Scientist: The target is a peptide ABC transporter substrate-binding protein from Pseudomonadota: MRDIRESDWKVLRRLHPLALDRYCERTLGECVQIATGGAESAHARYLALYRLVQARDKTLGMAFDNPRRSTAIMTLISLARLDLLTASELDALSDETREAILRALEPLD

The starting nanobody, numbered sequentially rather than by an antibody scheme, is: QLQLVESGGGLVQAGGSMRLSCAASRNFPFNRVGWHRQAPGKQRELVAKIILSKLTYADSVKGRFTISRDNTKNTVYLQMNSLKVEDTAVYYCAAYDGMLKQTYWGQGTQVTVSS

Predicted starting complex, target first:
């Protein structure tokens, strides 16, 4: 697998913490929804919250673990598949890398 | 849970214009979103979609319809120009959440084009 262009690597380095914060914000939103659910008992809401955080932490570990230059394109694709990158952020990437990301999304449409 | 609400449909004369809106119940990035329609007795079909920066249109609406989004308002639009009787259908907004791997659909809005 060919290493990422240095310019695209720098973009990933900048985007990685932003994407992580977006993932956590979405997860916290889910936690609030569970915690304040009116129909469920407190015990059920406690258990649902615990299970959600555990499941989301597993995905977080898989998607955000220590990006390397050799795997950077796959990291960008994973972040895009999780809806953690914006269209304008793709504009900062080289045409080659942006097209690879978009192609990886289209077959899964 | 995310809810999508379409608005803007109604009755319009052929050759006219109409804009549909689809609002999300909460902050939602609309990275993968589209409009579908279902005419009486026909299957639901894609009209237009956005995947990040890429726009796709059905051949039957290309040049007449424009999809757009405004993430600050959590809203997606379908601008429909040069409407034809064949465009008569219920129009549905759909958005994909990649984190949940789930598609959300609105309730639909009726568009009726009279001759």

All structures and outcomes here are computed predictions, not measurements.

For the first round, does G98Y increase binding, decrease it, or leave it unchanged?

Colleague: It sharply decreases predicted binding. The binder's Gly98, in CDR3, makes a backbone hydrogen bond to the target's Asp83. With tyrosine, the complex cannot be modelled reliably, perhaps because there is little room for a side chain.

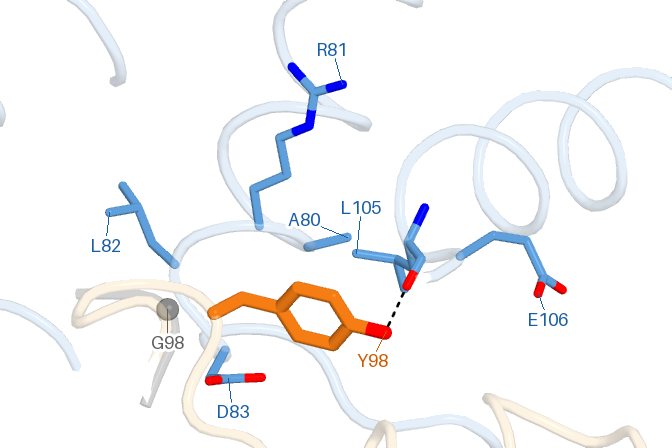
G98Y near target Asp83 and Leu105, with the old side chain gray, the new one orange and target residues blue. These views use one predicted model apiece and draw its polar contacts as dashes; the text follows the consensus of the predictions, so the two can differ.

Scientist: Would Y96F give me a better binder?

Colleague: Yes, a better one by prediction, so it becomes the template for further mutations. Either CDR3 ring only grazes target Asp83, although binder Ile51 gains contact with target Leu102. The local contacts don't explain why removing the hydroxyl helps.

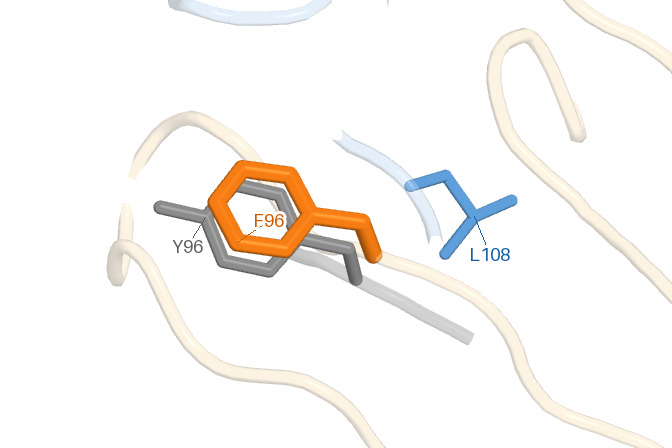
Y96F beside target Leu108.

Scientist: What does L52I+S53D do to affinity?

Colleague: It lowers predicted affinity. In CDR2, Ile52 keeps leucine's contacts with target Leu90 and Leu105 and adds Ala87 and Leu102, but binder Ile51 loses packing. Where serine made little contact, Asp53 forms a salt bridge with target Arg98 yet sits near the negative Asp91. Repulsion may contribute, though neither mutation is isolated.

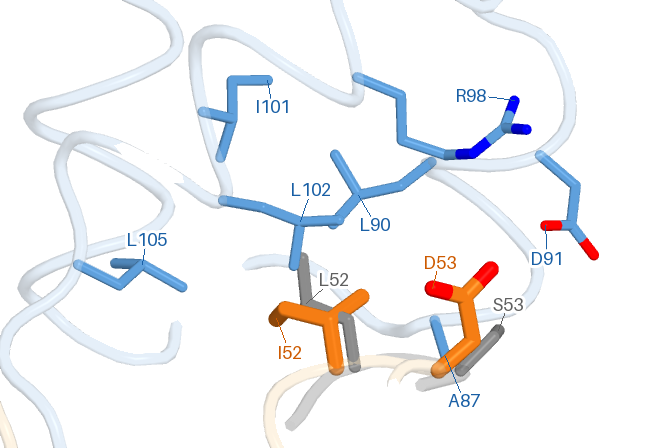
L52I+S53D with target Leu90, Asp91, Arg98 and Leu105.

Scientist: Compared with the template, does D97K improve binding?

Colleague: No, predicted binding declines steeply. Binder Asp97 forms a salt bridge with target Arg26, despite lying near Asp83. The lysine version has no dependable placement, plausibly because a positive charge would now face that arginine.

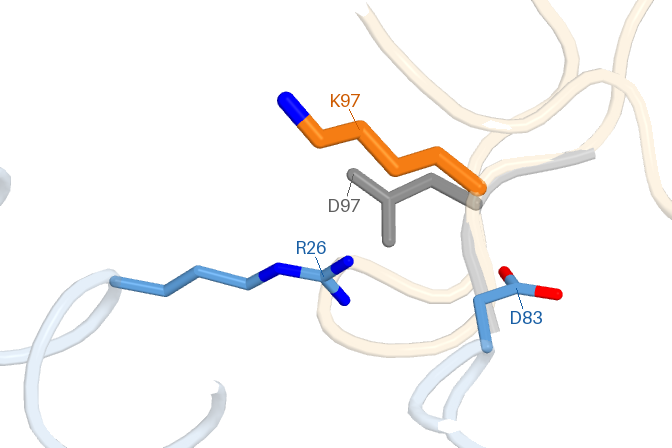
D97K with target Arg26 and Asp83.

Scientist: Does L100K reduce affinity?

Colleague: No, computed affinity stays about the same, and the template keeps leucine. Binder Leu100 only brushes target Arg26, Glu30 and Arg56. Lysine likewise skims the latter two, forming no salt bridge.

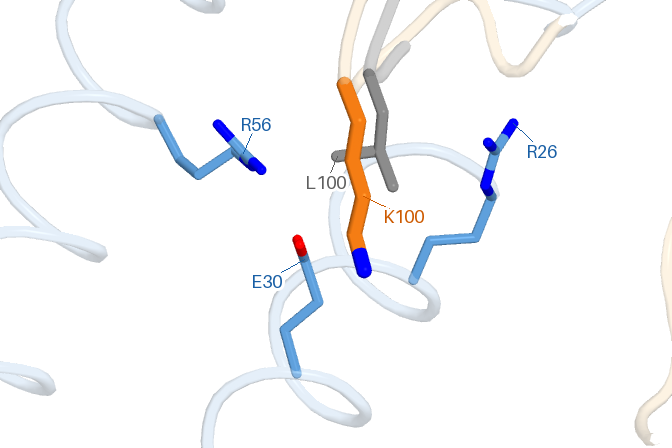
L100K near target Arg26, Glu30 and Arg56.

Scientist: Is L100Y a help, a hindrance, or neither?

Colleague: A help to predicted binding, and it joins Y96F in the template. Tyr100 rests against target Glu30 and hydrogen-bonds to it. Engaging a surface that leucine and lysine hardly reach seems to outweigh a lost salt bridge between binder Lys49 and target Asp109.

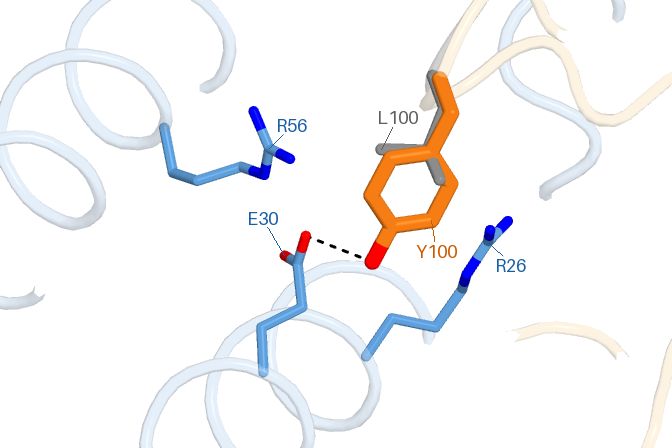
L100Y near target Arg26, Glu30 and Arg56.

Scientist: How would you classify the effect of M99D on binding?

Colleague: As a predicted decrease. In CDR3, Met99 lies against target Tyr23 and Arg26. Aspartate makes salt bridges with target Arg26 and Arg56, but gives up Tyr23 and approaches the negative Glu30. Packing may matter more here than charge pairing.

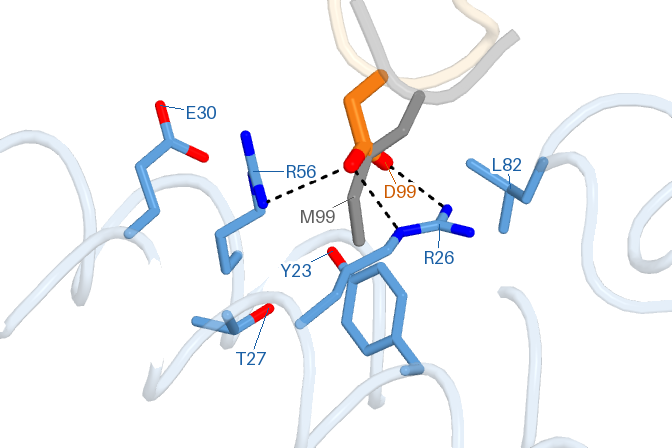
M99D among target Tyr23, Arg26, Glu30 and Arg56.

Scientist: Would F28Y+Y100D give me a better binder than I have now?

Colleague: No, the prediction is a roughly equivalent one, so the template stands. In CDR1, Tyr28 loosens phenylalanine's contact with target Asp83. Binder Asp100 trades tyrosine's hold on Glu30 for a salt bridge with target Arg26, while sitting near Glu30's like charge. Binder Met99 also gains target Leu82, so gains and losses may cancel.

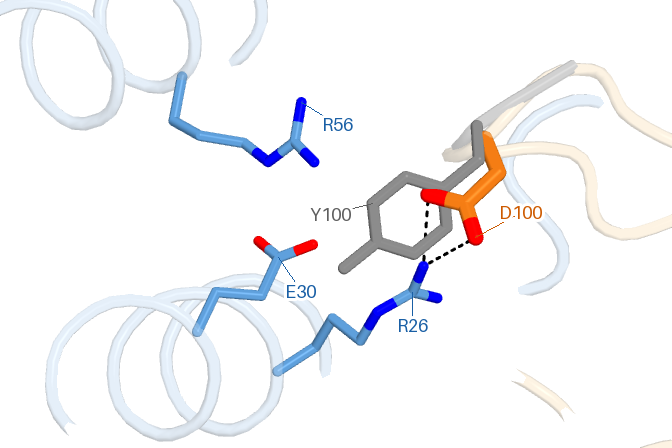
Y100D with target Arg26, Glu30 and Arg56.

Scientist: What happens to affinity with P29T?

Colleague: Modelled affinity falls. Pro29 in CDR1 sits against target Asp83 and Thr86, while threonine keeps only Thr86. Proline's rigidity may also help shape the loop.

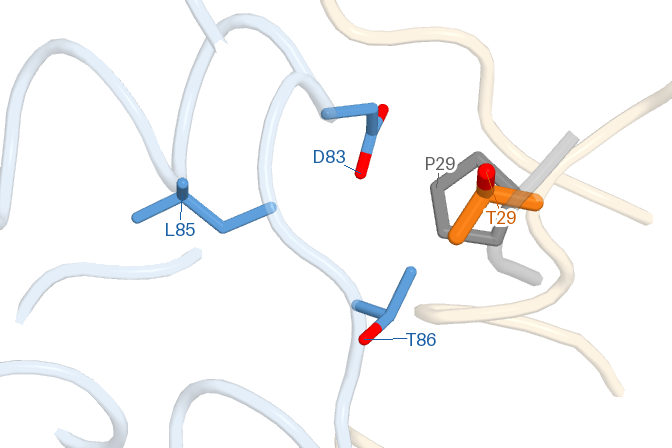
P29T beside target Asp83, Leu85 and Thr86.

Scientist: Does the R26W+M99W version bind better than the template?

Colleague: Yes, predicted binding improves, and both mutations carry forward. The binder's Arg26 sits near the target's own Arg26, and tryptophan replaces that like-charge encounter with packing. Binder Trp99 keeps methionine's contacts with target Tyr23 and Arg26, adds Glu30, Arg56 and Leu84, and hydrogen-bonds to Glu30. Binder Ser53 also gains a hydrogen bond to target Asp91. Less repulsion and broader packing could both help, but this round cannot separate them.

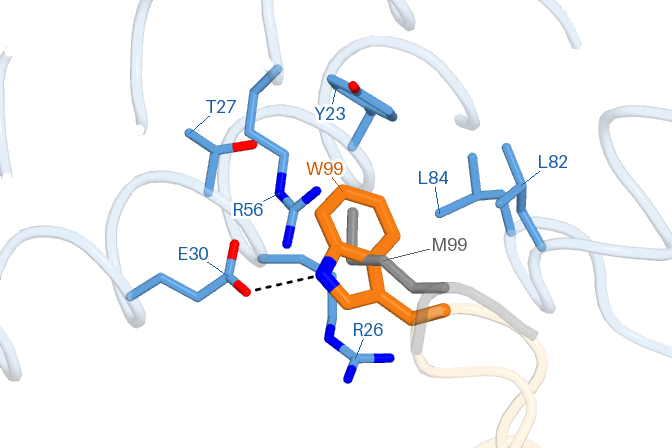
M99W among target Tyr23, Arg26, Glu30, Arg56 and Leu84.

Scientist: Does K54R+W99M reduce affinity?

Colleague: Yes, it reduces predicted affinity. In CDR2, Arg54 keeps lysine's contacts with target Leu102 and Glu106 and adds a salt bridge to target Glu99. Binder Met99 loses tryptophan's contacts with Glu30 and Leu84, and binder Asn31 loses hydrogen bonds, though other contacts appear. That fits a preference for tryptophan at 99 without proving it.

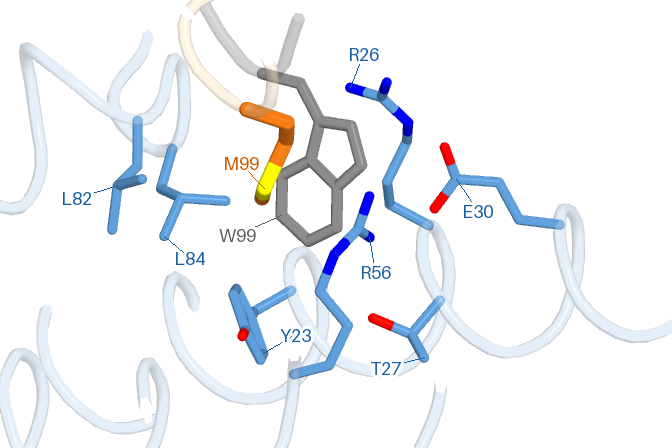
W99M among target Tyr23, Glu30, Arg56 and Leu84.

Scientist: What is your verdict on P29N?

Colleague: A hindrance to predicted binding. Asparagine only skims target Asp83 and Thr86, where proline fits closely, and binder Trp26 loses its packing against target Arg26. As with threonine, the loop may miss proline's ring.

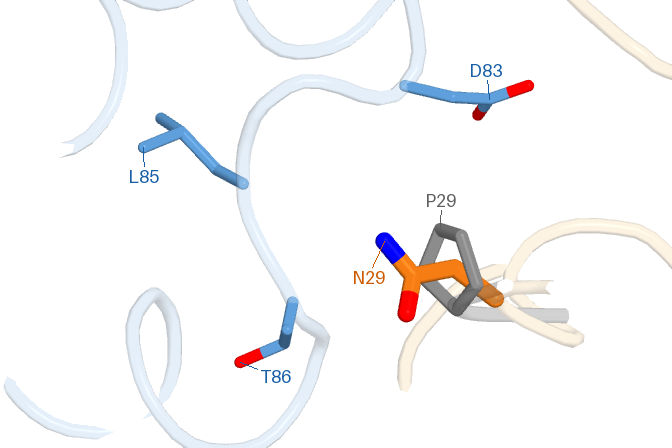
P29N beside target Asp83, Leu85 and Thr86.

Scientist: Is binding increased, decreased or unchanged with G98R?

Colleague: Decreased, in the prediction. Arginine keeps glycine's backbone hydrogen bond to target Asp83 and adds packing against Asp83 and Leu105. However, binder Arg32 loses its salt bridge to Asp83, its hydrogen bond to Arg81's backbone and its contact with Leu105. The new side chain appears to displace it.

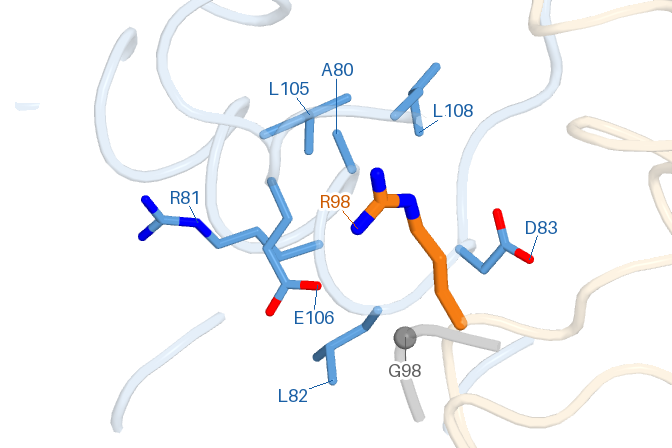
G98R near target Arg81, Asp83 and Leu105.

Scientist: Would ordering R32L+W99Y get me a better binder?

Colleague: No, it is predicted to be far worse. In CDR1, Leu32 touches target Leu108 and Asp109 but lacks arginine's bonds to Arg81 and Asp83. Binder Tyr99 keeps most of tryptophan's contacts, losing target Leu84 while adding hydrogen bonds to Thr27 and Arg56. Losing Arg32 looks the likelier cause, though the pair leaves that open.

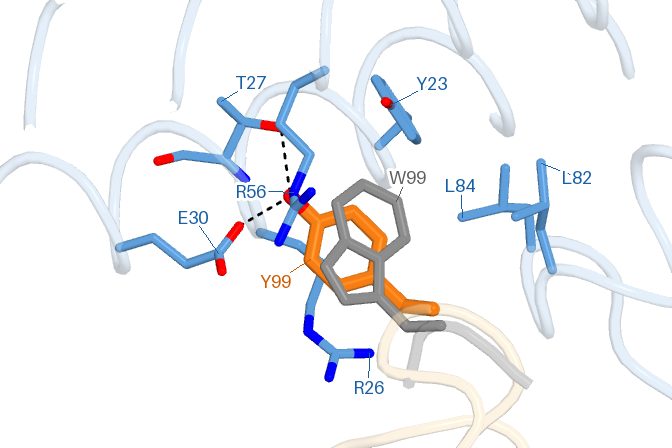
W99Y among target Tyr23, Thr27, Glu30, Arg56 and Leu84.

Scientist: What does I51W+G98N do to affinity?

Colleague: It greatly lowers expected affinity. In the template, Ile51 nestles against target Leu102 and Glu106, and Gly98 bonds to target Asp83. The variant gives no trustworthy arrangement to inspect, and either larger side chain might crowd the interface.

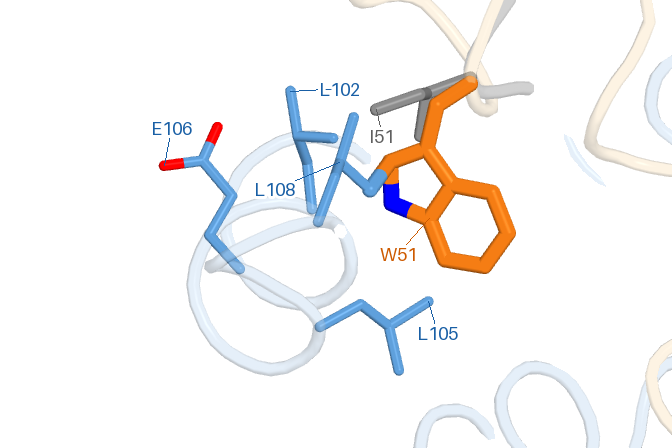
I51W near target Leu102, Leu105 and Glu106.

Scientist: Against the template, does R32L alone improve binding?

Colleague: No, predicted binding declines severely. Binder Arg32 bonds to target Asp83 and the Arg81 backbone while lying along Leu105 and Leu108. Leucine merely grazes Leu105. This mutation is enough for a large loss without W99Y, suggesting that the site needs arginine's charge and reach.

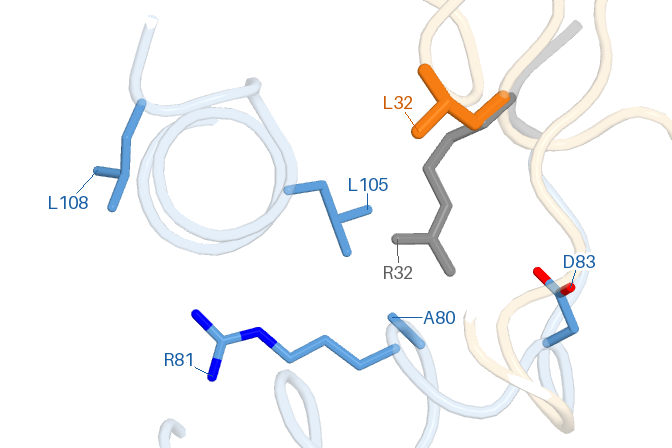
R32L with target Arg81, Asp83, Leu105 and Leu108.

Scientist: Which design comes out best overall?

Colleague: The template carrying R26W+Y96F+M99W+L100Y, which has a confidently modelled interface and is predicted to bind far better than the start. Its sequence is: QLQLVESGGGLVQAGGSMRLSCAASWNFPFNRVGWHRQAPGKQRELVAKIILSKLTYADSVKGRFTISRDNTKNTVYLQMNSLKVEDTAVYYCAAFDGWYKQTYWGQGTQVTVSS

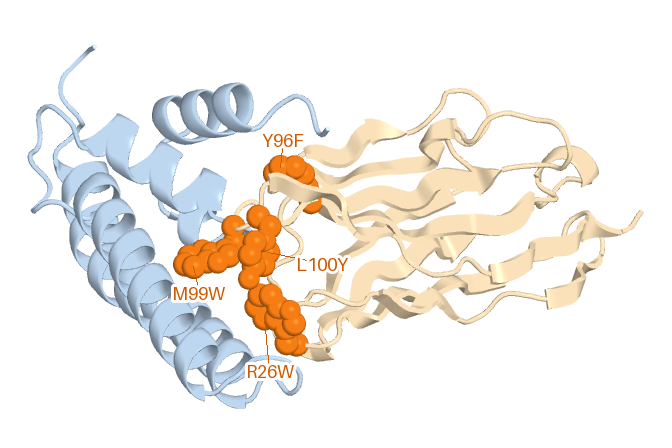
The final complex, with the target pale blue, the binder pale orange and side chains that differ from the start as orange spheres.

Scientist: So what does this target want from a binder?

Colleague: Around target Asp83, the predictions favor a binder with Arg32 for the salt bridge, Pro29 for packing and Gly98 for a backbone hydrogen bond without bulk. Binder Asn31 adds hydrogen bonds there, though it is never varied. In CDR2, Ile51 and Leu52 cover the target's leucine patch, while Lys54 pairs with target Glu106.

Around target Arg26 and Glu30, they favor a negative Asp97 and aromatic side chains on the binder: Tyr100, plus Trp26 and Trp99, whose benefit is seen only together. They also prefer phenylalanine to tyrosine at binder position 96, by target Leu108.

They argue against leucine at 32, a charge reversal at 97, bulk at 98, small polar replacements for Pro29, and aspartate at 99. Extra salt bridges do not ensure better predicted binding when they cost packing or bring like charges together.